The surface that the binder comes to cover lies toward the C-terminal end of the target and is made up of a short stretch of helix, neighbouring strands and the loops around them. The target is 2-amino-4-hydroxy-6-hydroxymethyldihydropteridine pyrophosphokinase from Endozoicomonas, an enzyme of folate synthesis, and the sequence may represent just one domain of it. All structures and outcomes here are computed rather than measured, so real binding may differ.

Target sequence: MTRYFVGIGSNEKAVQNCAAMIRAVCSTFQSVCVSSVVRTPACGVDAPNYLNAVVSFEASLSLSELHRWCKALEKQLGRTRNRKGVCEADLDILEPGQVSEAFFQPLILQVQAFLEGTVSTVNLETVALQLDEQMRVGDAPCYFSQN

Starting design, a minibinder of 94 residues: MKKKKEEVSLSDDKFIIIVENPDKNEILTFEIEKNGGNIILKIYDKDGPLMRYIFSNKDELIEFLRRFLEKRGVKIEIDGDKLTIKIERLKKKR

Each step applies replacements to the incumbent, the best design so far, and is judged against it. Residues numbered above 100 belong to the target, and all others to the binder. At the outset, the binder has no reliably predicted position on the target.

The binder is first changed by Y53K/R72I. What follows for predicted binding is impairment. A strand tyrosine becomes a charged lysine, and a helix arginine becomes a nonpolar isoleucine. Neither version docks convincingly, so no contact can explain the decline, and the starting design remains the incumbent.

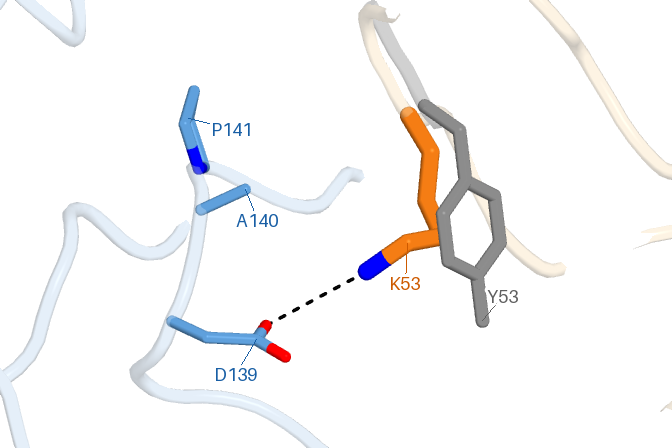
Y53K near target Asp139, Ala140 and Pro141, with the old binder laid onto the new pose, the old side chain in gray, the new one in orange and target residues in blue. Only one of the repeated predictions is pictured each time, with dashes for its possible hydrogen bonds; the text goes by what most predictions agree on, which may be fewer bonds.

What P49V/I54V does, basically, is leave predicted binding as it was. Valine replaces a loop proline and shortens a strand isoleucine by one carbon. The binder still finds no dependable placement, and the pair is dropped.

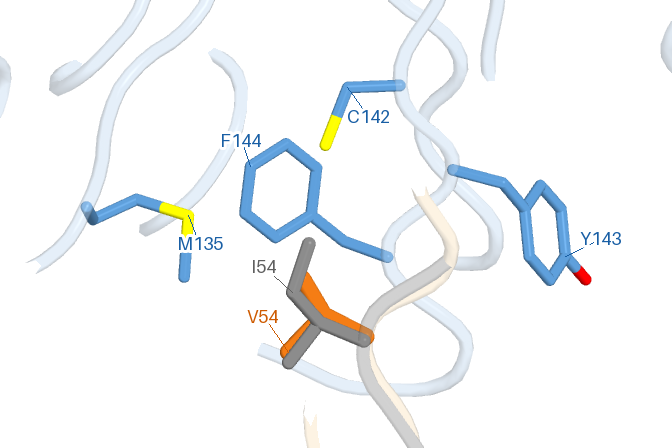
I54V with target Met135, Cys142, Tyr143 and Phe144.

For binding to the target, L50P/I54F is predicted to be highly beneficial. A defined interface appears. Phe54 rests against the target's Met135 and Phe144, while its backbone forms hydrogen bonds with Tyr143 and Ser145, pairing the binder's strand with the target's as in a β-sheet. Pro50, in the preceding loop, only grazes Ala140. The aromatic ring plausibly covers a nonpolar patch that isoleucine and valine fill less well, although proline may also help by stiffening the loop. Both replacements enter the incumbent.

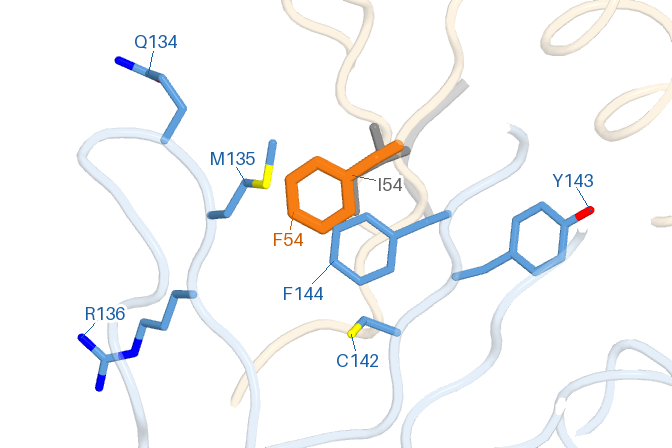
I54F with target Gln134, Met135, Arg136, Cys142, Tyr143 and Phe144.

The next step changes the binder by K71E. What follows for predicted binding is severe impairment. Lys71, on the binder's helix, donates a hydrogen bond to the backbone of Glu116, whereas Glu71 hardly reaches that residue. A carboxylate cannot donate to a backbone carbonyl, and it brings negative charge toward an acidic residue, which probably adds to the cost. Lysine stays.

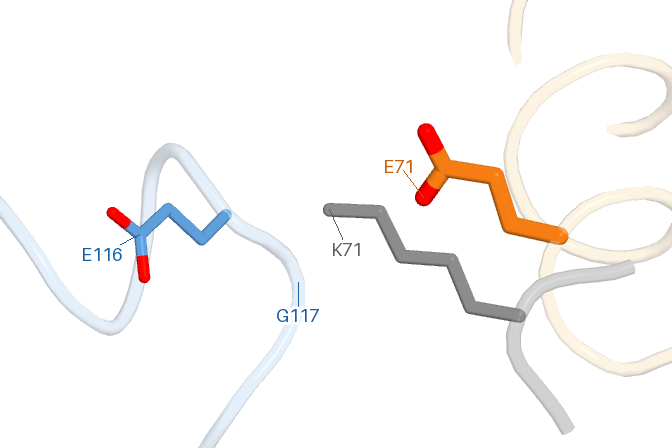
K71E with target Glu116 and Gly117.

What M51R/R52G does, basically, is reduce predicted binding sharply. In the incumbent, Met51 lies against the nonpolar Phe114, Val119 and Pro141. Arg52 forms a salt bridge with Asp139 and pairs its backbone with Pro141 and Tyr143, while lying against the like-charged Arg136. After the change, the binder has no reliable placement. Either replacement could be responsible, since one puts a charge on a greasy patch and the other removes the salt bridge and makes the pairing strand more flexible. Neither is kept.

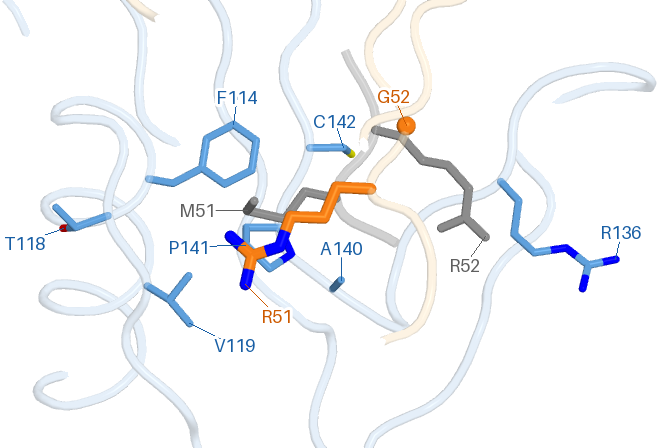
M51R/R52G with target Phe114, Val119, Arg136 and Pro141 among the surrounding residues.

For binding to the target, E60Y/F68Y/R72H is expected to be very harmful. All three positions lie on the binder's helix, where Glu60 hydrogen-bonds to Ser145, Phe68 sits against Gly117, and Arg72 hydrogen-bonds to the backbone of that glycine. With the new side chains, the model no longer settles on a docked arrangement. Disturbing several helix contacts at once may be too much, but the blame cannot be divided. The incumbent stands.

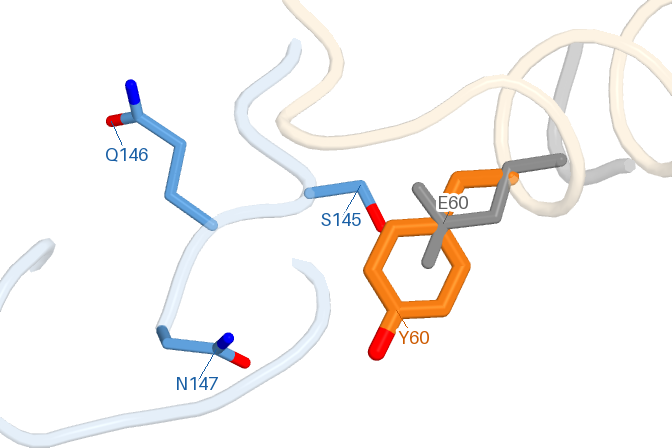
E60Y with target Ser145, Gln146 and Asn147.

The binder is then changed by E60Q/F68Y. What follows for predicted binding is impairment. Gln60 bonds to the backbone of Gln146 in place of Ser145, and Tyr68 only brushes Gly117. Phe55 gains contact with Ser145, but backbone hydrogen bonds are lost between Arg52 and Pro141 and between Phe54 and Ser145, as is the bond from Lys71 to Glu116. A lost charge or an added hydroxyl on the helix thus seems able to disturb the strand pairing too. The pair is set aside.

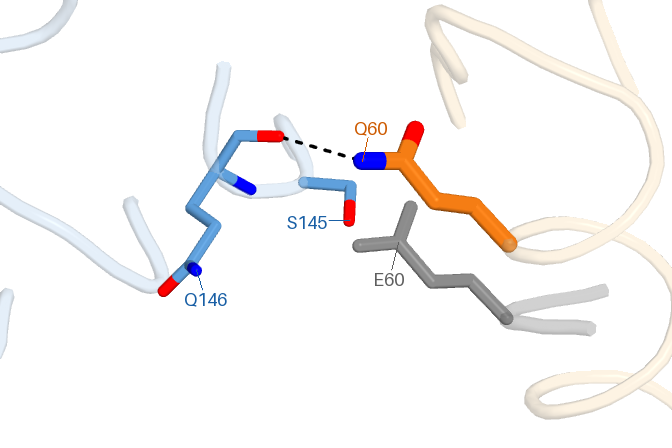
E60Q with target Ser145 and Gln146.

What Y53M does, basically, is reduce predicted binding. Methionine lies against Phe114 and Tyr143 just as tyrosine does, and Phe55, Phe64 and Lys71 even gain contacts with Ser145, Phe114 and Glu116, respectively. The contacts do not explain the decline, and Tyr53 stays in the incumbent.

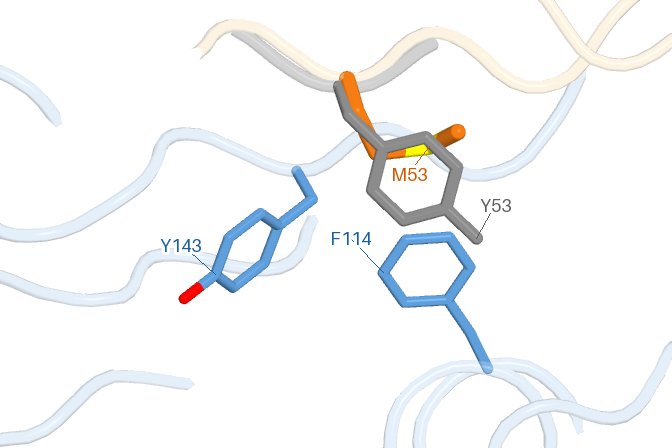
Y53M with target Phe114 and Tyr143.

For binding to the target, P49E/F54H is predicted to be strongly harmful. Pro49 rests on Asp139 and Ala140, whereas Glu49 sets a negative charge beside that aspartate. His54 preserves the backbone bonds and the contact with Phe144, but its smaller, more polar ring loses Met135. Met51 and Arg52 also let go of Pro141, and Lys71 trades its bond to the backbone of Glu116 for a salt bridge. Charge repulsion and poorer nonpolar coverage are both likely contributors, and neither replacement is retained.

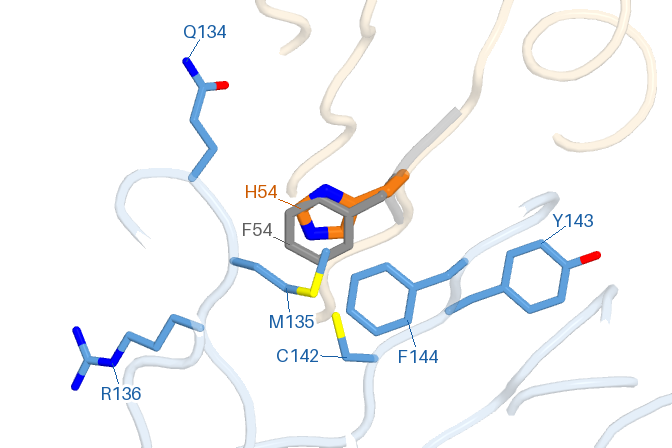
F54H with target Met135, Tyr143 and Phe144 among the surrounding residues.

The binder is next changed by M51A/Y53A. What follows for predicted binding is enhancement. Despite its size, Ala51 still touches Phe114, Val119 and Pro141, while Ala53 keeps Tyr143 and gives up Phe114. Ile43, on the adjacent binder strand, now reaches Phe114 and Val119, and Phe55 meets Ser145, although Lys71 loses its bond to Glu116. Trimming these side chains may let the surrounding residues settle closer to the target, something the still bulky Met53 might not allow. The two alanines are carried forward together.

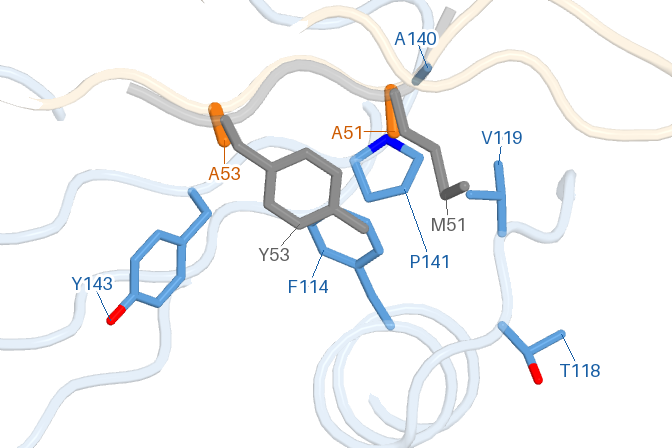
M51A/Y53A with target Phe114, Val119, Pro141 and Tyr143 among the surrounding residues.

What F64I does, basically, is boost predicted binding. Both side chains reach from the binder's helix to Tyr143, so an aromatic ring is not needed there. Asp45 gains a hydrogen bond to the backbone of Val119, and Arg52 no longer presses on Arg136. The smaller isoleucine may fit better between the binder's helix and the target, though the contacts give no firm reason. Ile64 joins the incumbent.

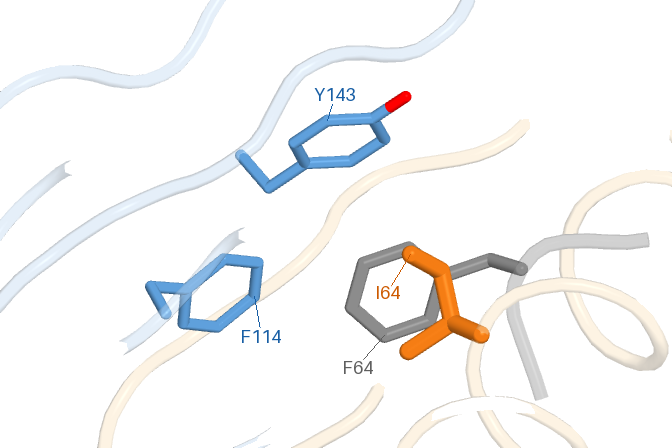
F64I with target Phe114 and Tyr143.

For binding to the target, I43H/R52K is expected to be highly detrimental. His43 loses Phe114 and scarcely meets Val119, from which Asp45, Ala51 and Phe68 also withdraw. Lys52 maintains the strand pairing and bonds to the backbone of Arg136, but the salt bridge with Asp139 is gone, so positive charge alone does not preserve it here. New contacts of Arg67 with Gly117 and Lys71 with Thr118 do not compensate. The loss could come from the loosened nonpolar cluster, the missing salt bridge or both, and the incumbent is unchanged.

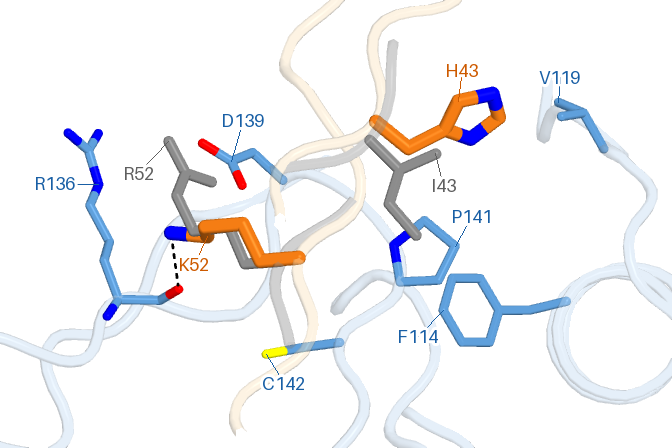
I43H/R52K with target Phe114, Val119, Arg136 and Asp139 among the surrounding residues.

Another step changes the binder by D45G/K46N/I64V. What follows for predicted binding is no net effect. In the loop, Asp45 gives up its hydrogen bond and packing at Val119, and Lys46 its faint contact with Thr118 and Val119. Val64 still meets Tyr143, and minor contacts shift elsewhere. The loop therefore seems to contribute little, and position 64 appears to tolerate either branched side chain. The replacements are not adopted.

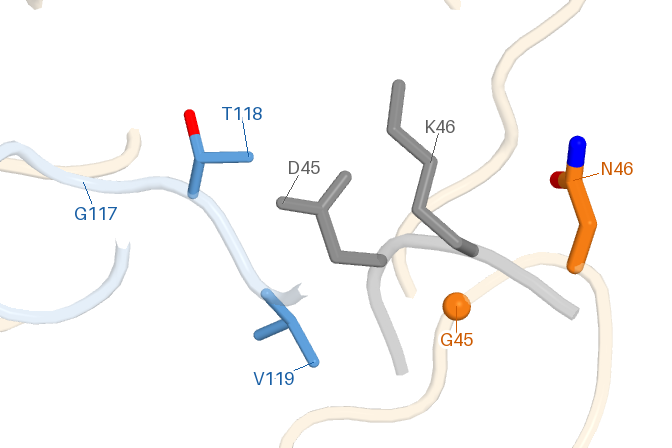
D45G/K46N with target Gly117, Thr118 and Val119.

What R72P does, basically, is reduce predicted binding. Arg72 hydrogen-bonds to the backbone of Gly117, whereas proline makes no lasting contact with the target. Lys71 takes up a bond to the same glycine, and Asp45 loses its bond to Val119. The loss of arginine's long hydrogen-bond donor is a likely cause, perhaps compounded by proline's tendency to distort a helix. Arginine stays.

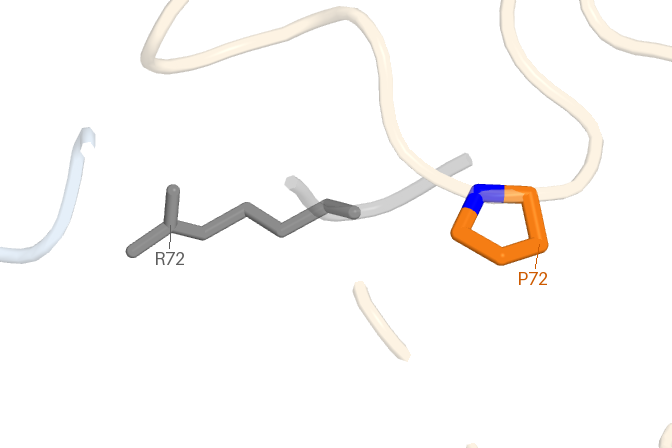
R72P, with the old binder laid onto the new pose and no target residue close enough to be drawn.

For binding to the target, E60R/F68M is predicted to be harmful. Arg60 still bonds to and rests on Ser145 despite the reversed charge. Phe68 by now spans Phe114, Gly117, Thr118 and Val119, but Met68 retains only Phe114 and Gly117. Ser56 gains backbone pairing with Ser145 and contact with Gln146, while Asp45 loses its bond to Val119 and Pro49 leaves Ala140. A flexible methionine probably covers this patch less well than a flat ring, though a cost from Arg60 cannot be excluded. The pair is dropped.

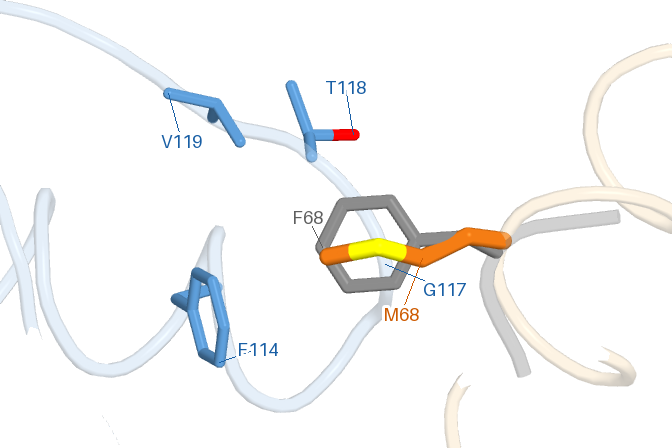
F68M with target Phe114, Gly117, Thr118 and Val119.

The binder is changed by N35V. What follows for predicted binding is no appreciable difference. Asn35, on another binder strand, hydrogen-bonds to Gln134, which valine can only graze. That bond seems to be worth little, perhaps because water can satisfy such polar groups equally well. The incumbent keeps asparagine.

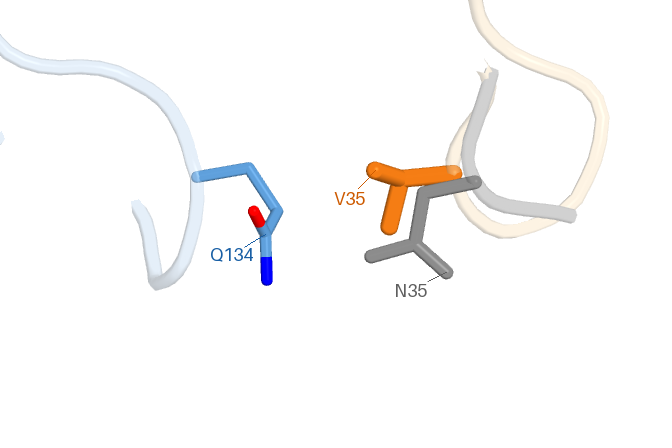
N35V with target Gln134.

What E60D/R67I/I85Y does, basically, is boost predicted binding. The shorter Asp60 retains the negative charge along with the hydrogen bond and packing at Ser145. Ile67 stays against Glu116 but loses arginine's contact with Leu115, and position 85 has no persistent target contact before or after. Arg52 returns to Arg136, while Asp45 slips from Val119 and Pro49 from Ala140. These contacts do not account for the gain, which may come from less flexible side chains or from changes within the binder's own fold. All three replacements enter the incumbent.

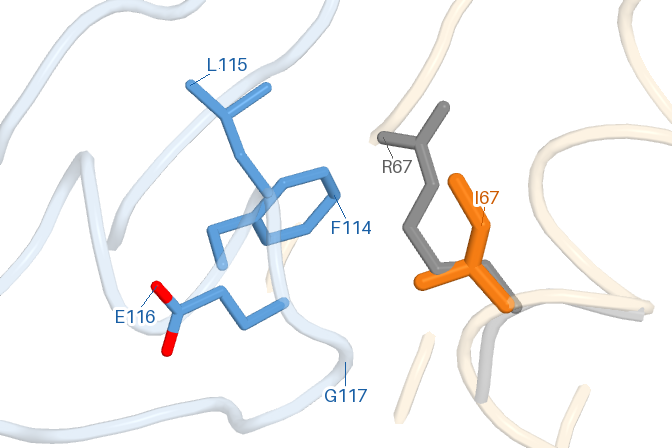
R67I with target Phe114, Leu115, Glu116 and Gly117.

For binding to the target, D45N is predicted to be inconsequential. Aspartate and asparagine alike make only glancing contact with Val119, so removing the charge changes little, in keeping with a peripheral role for this loop. Asp45 stays.

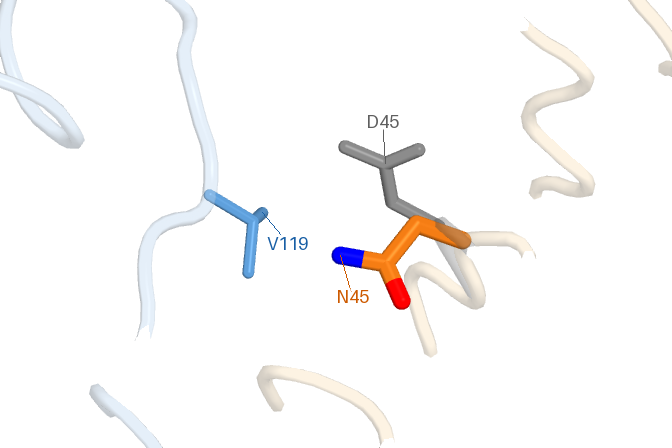
D45N with target Val119.

The best design overall carries L50P/M51A/Y53A/I54F/E60D/F64I/R67I/I85Y. It is predicted to bind far better than the starting design, and its interface is modelled with confidence.

Final sequence: MKKKKEEVSLSDDKFIIIVENPDKNEILTFEIEKNGGNIILKIYDKDGPPARAFFSNKDDLIEILRIFLEKRGVKIEIDGDKLTYKIERLKKKR

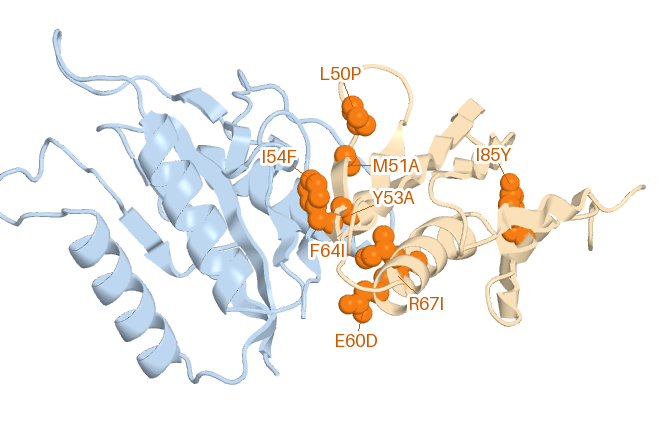
The whole final complex, with the target in pale blue, the binder in pale orange and the side chains that differ from the start as orange spheres.

Against this target, the predictions favor a binder strand that pairs its backbone with Pro141, Tyr143 and Ser145, here through positions 52 and 54. They favor a large nonpolar ring at 54 to cover Met135, Cys142 and Phe144, and arginine at 52 to reach Asp139. Between and beside these, alanines at 51 and 53 do well as a pair, accompanied by Ile43 against Phe114 and Val119 and by Phe55 against Tyr143 and Ser145.

On the binder's helix, the favored pattern is an acidic residue at 60 beside Ser145, a branched aliphatic residue at 64 against Tyr143, and phenylalanine at 68 across Phe114, Gly117, Thr118 and Val119. Long basic side chains at 71 and 72 suit the turn around Glu116 and Gly117. Several of these preferences rest on replacements made together and are correspondingly less certain.

The predictions disfavor negative charge facing Glu116 or Asp139, polar or charged groups on the nonpolar patches, glycine in the pairing strand and proline at 72. The polar contacts at binder positions 35, 45 and 46 appear to matter little.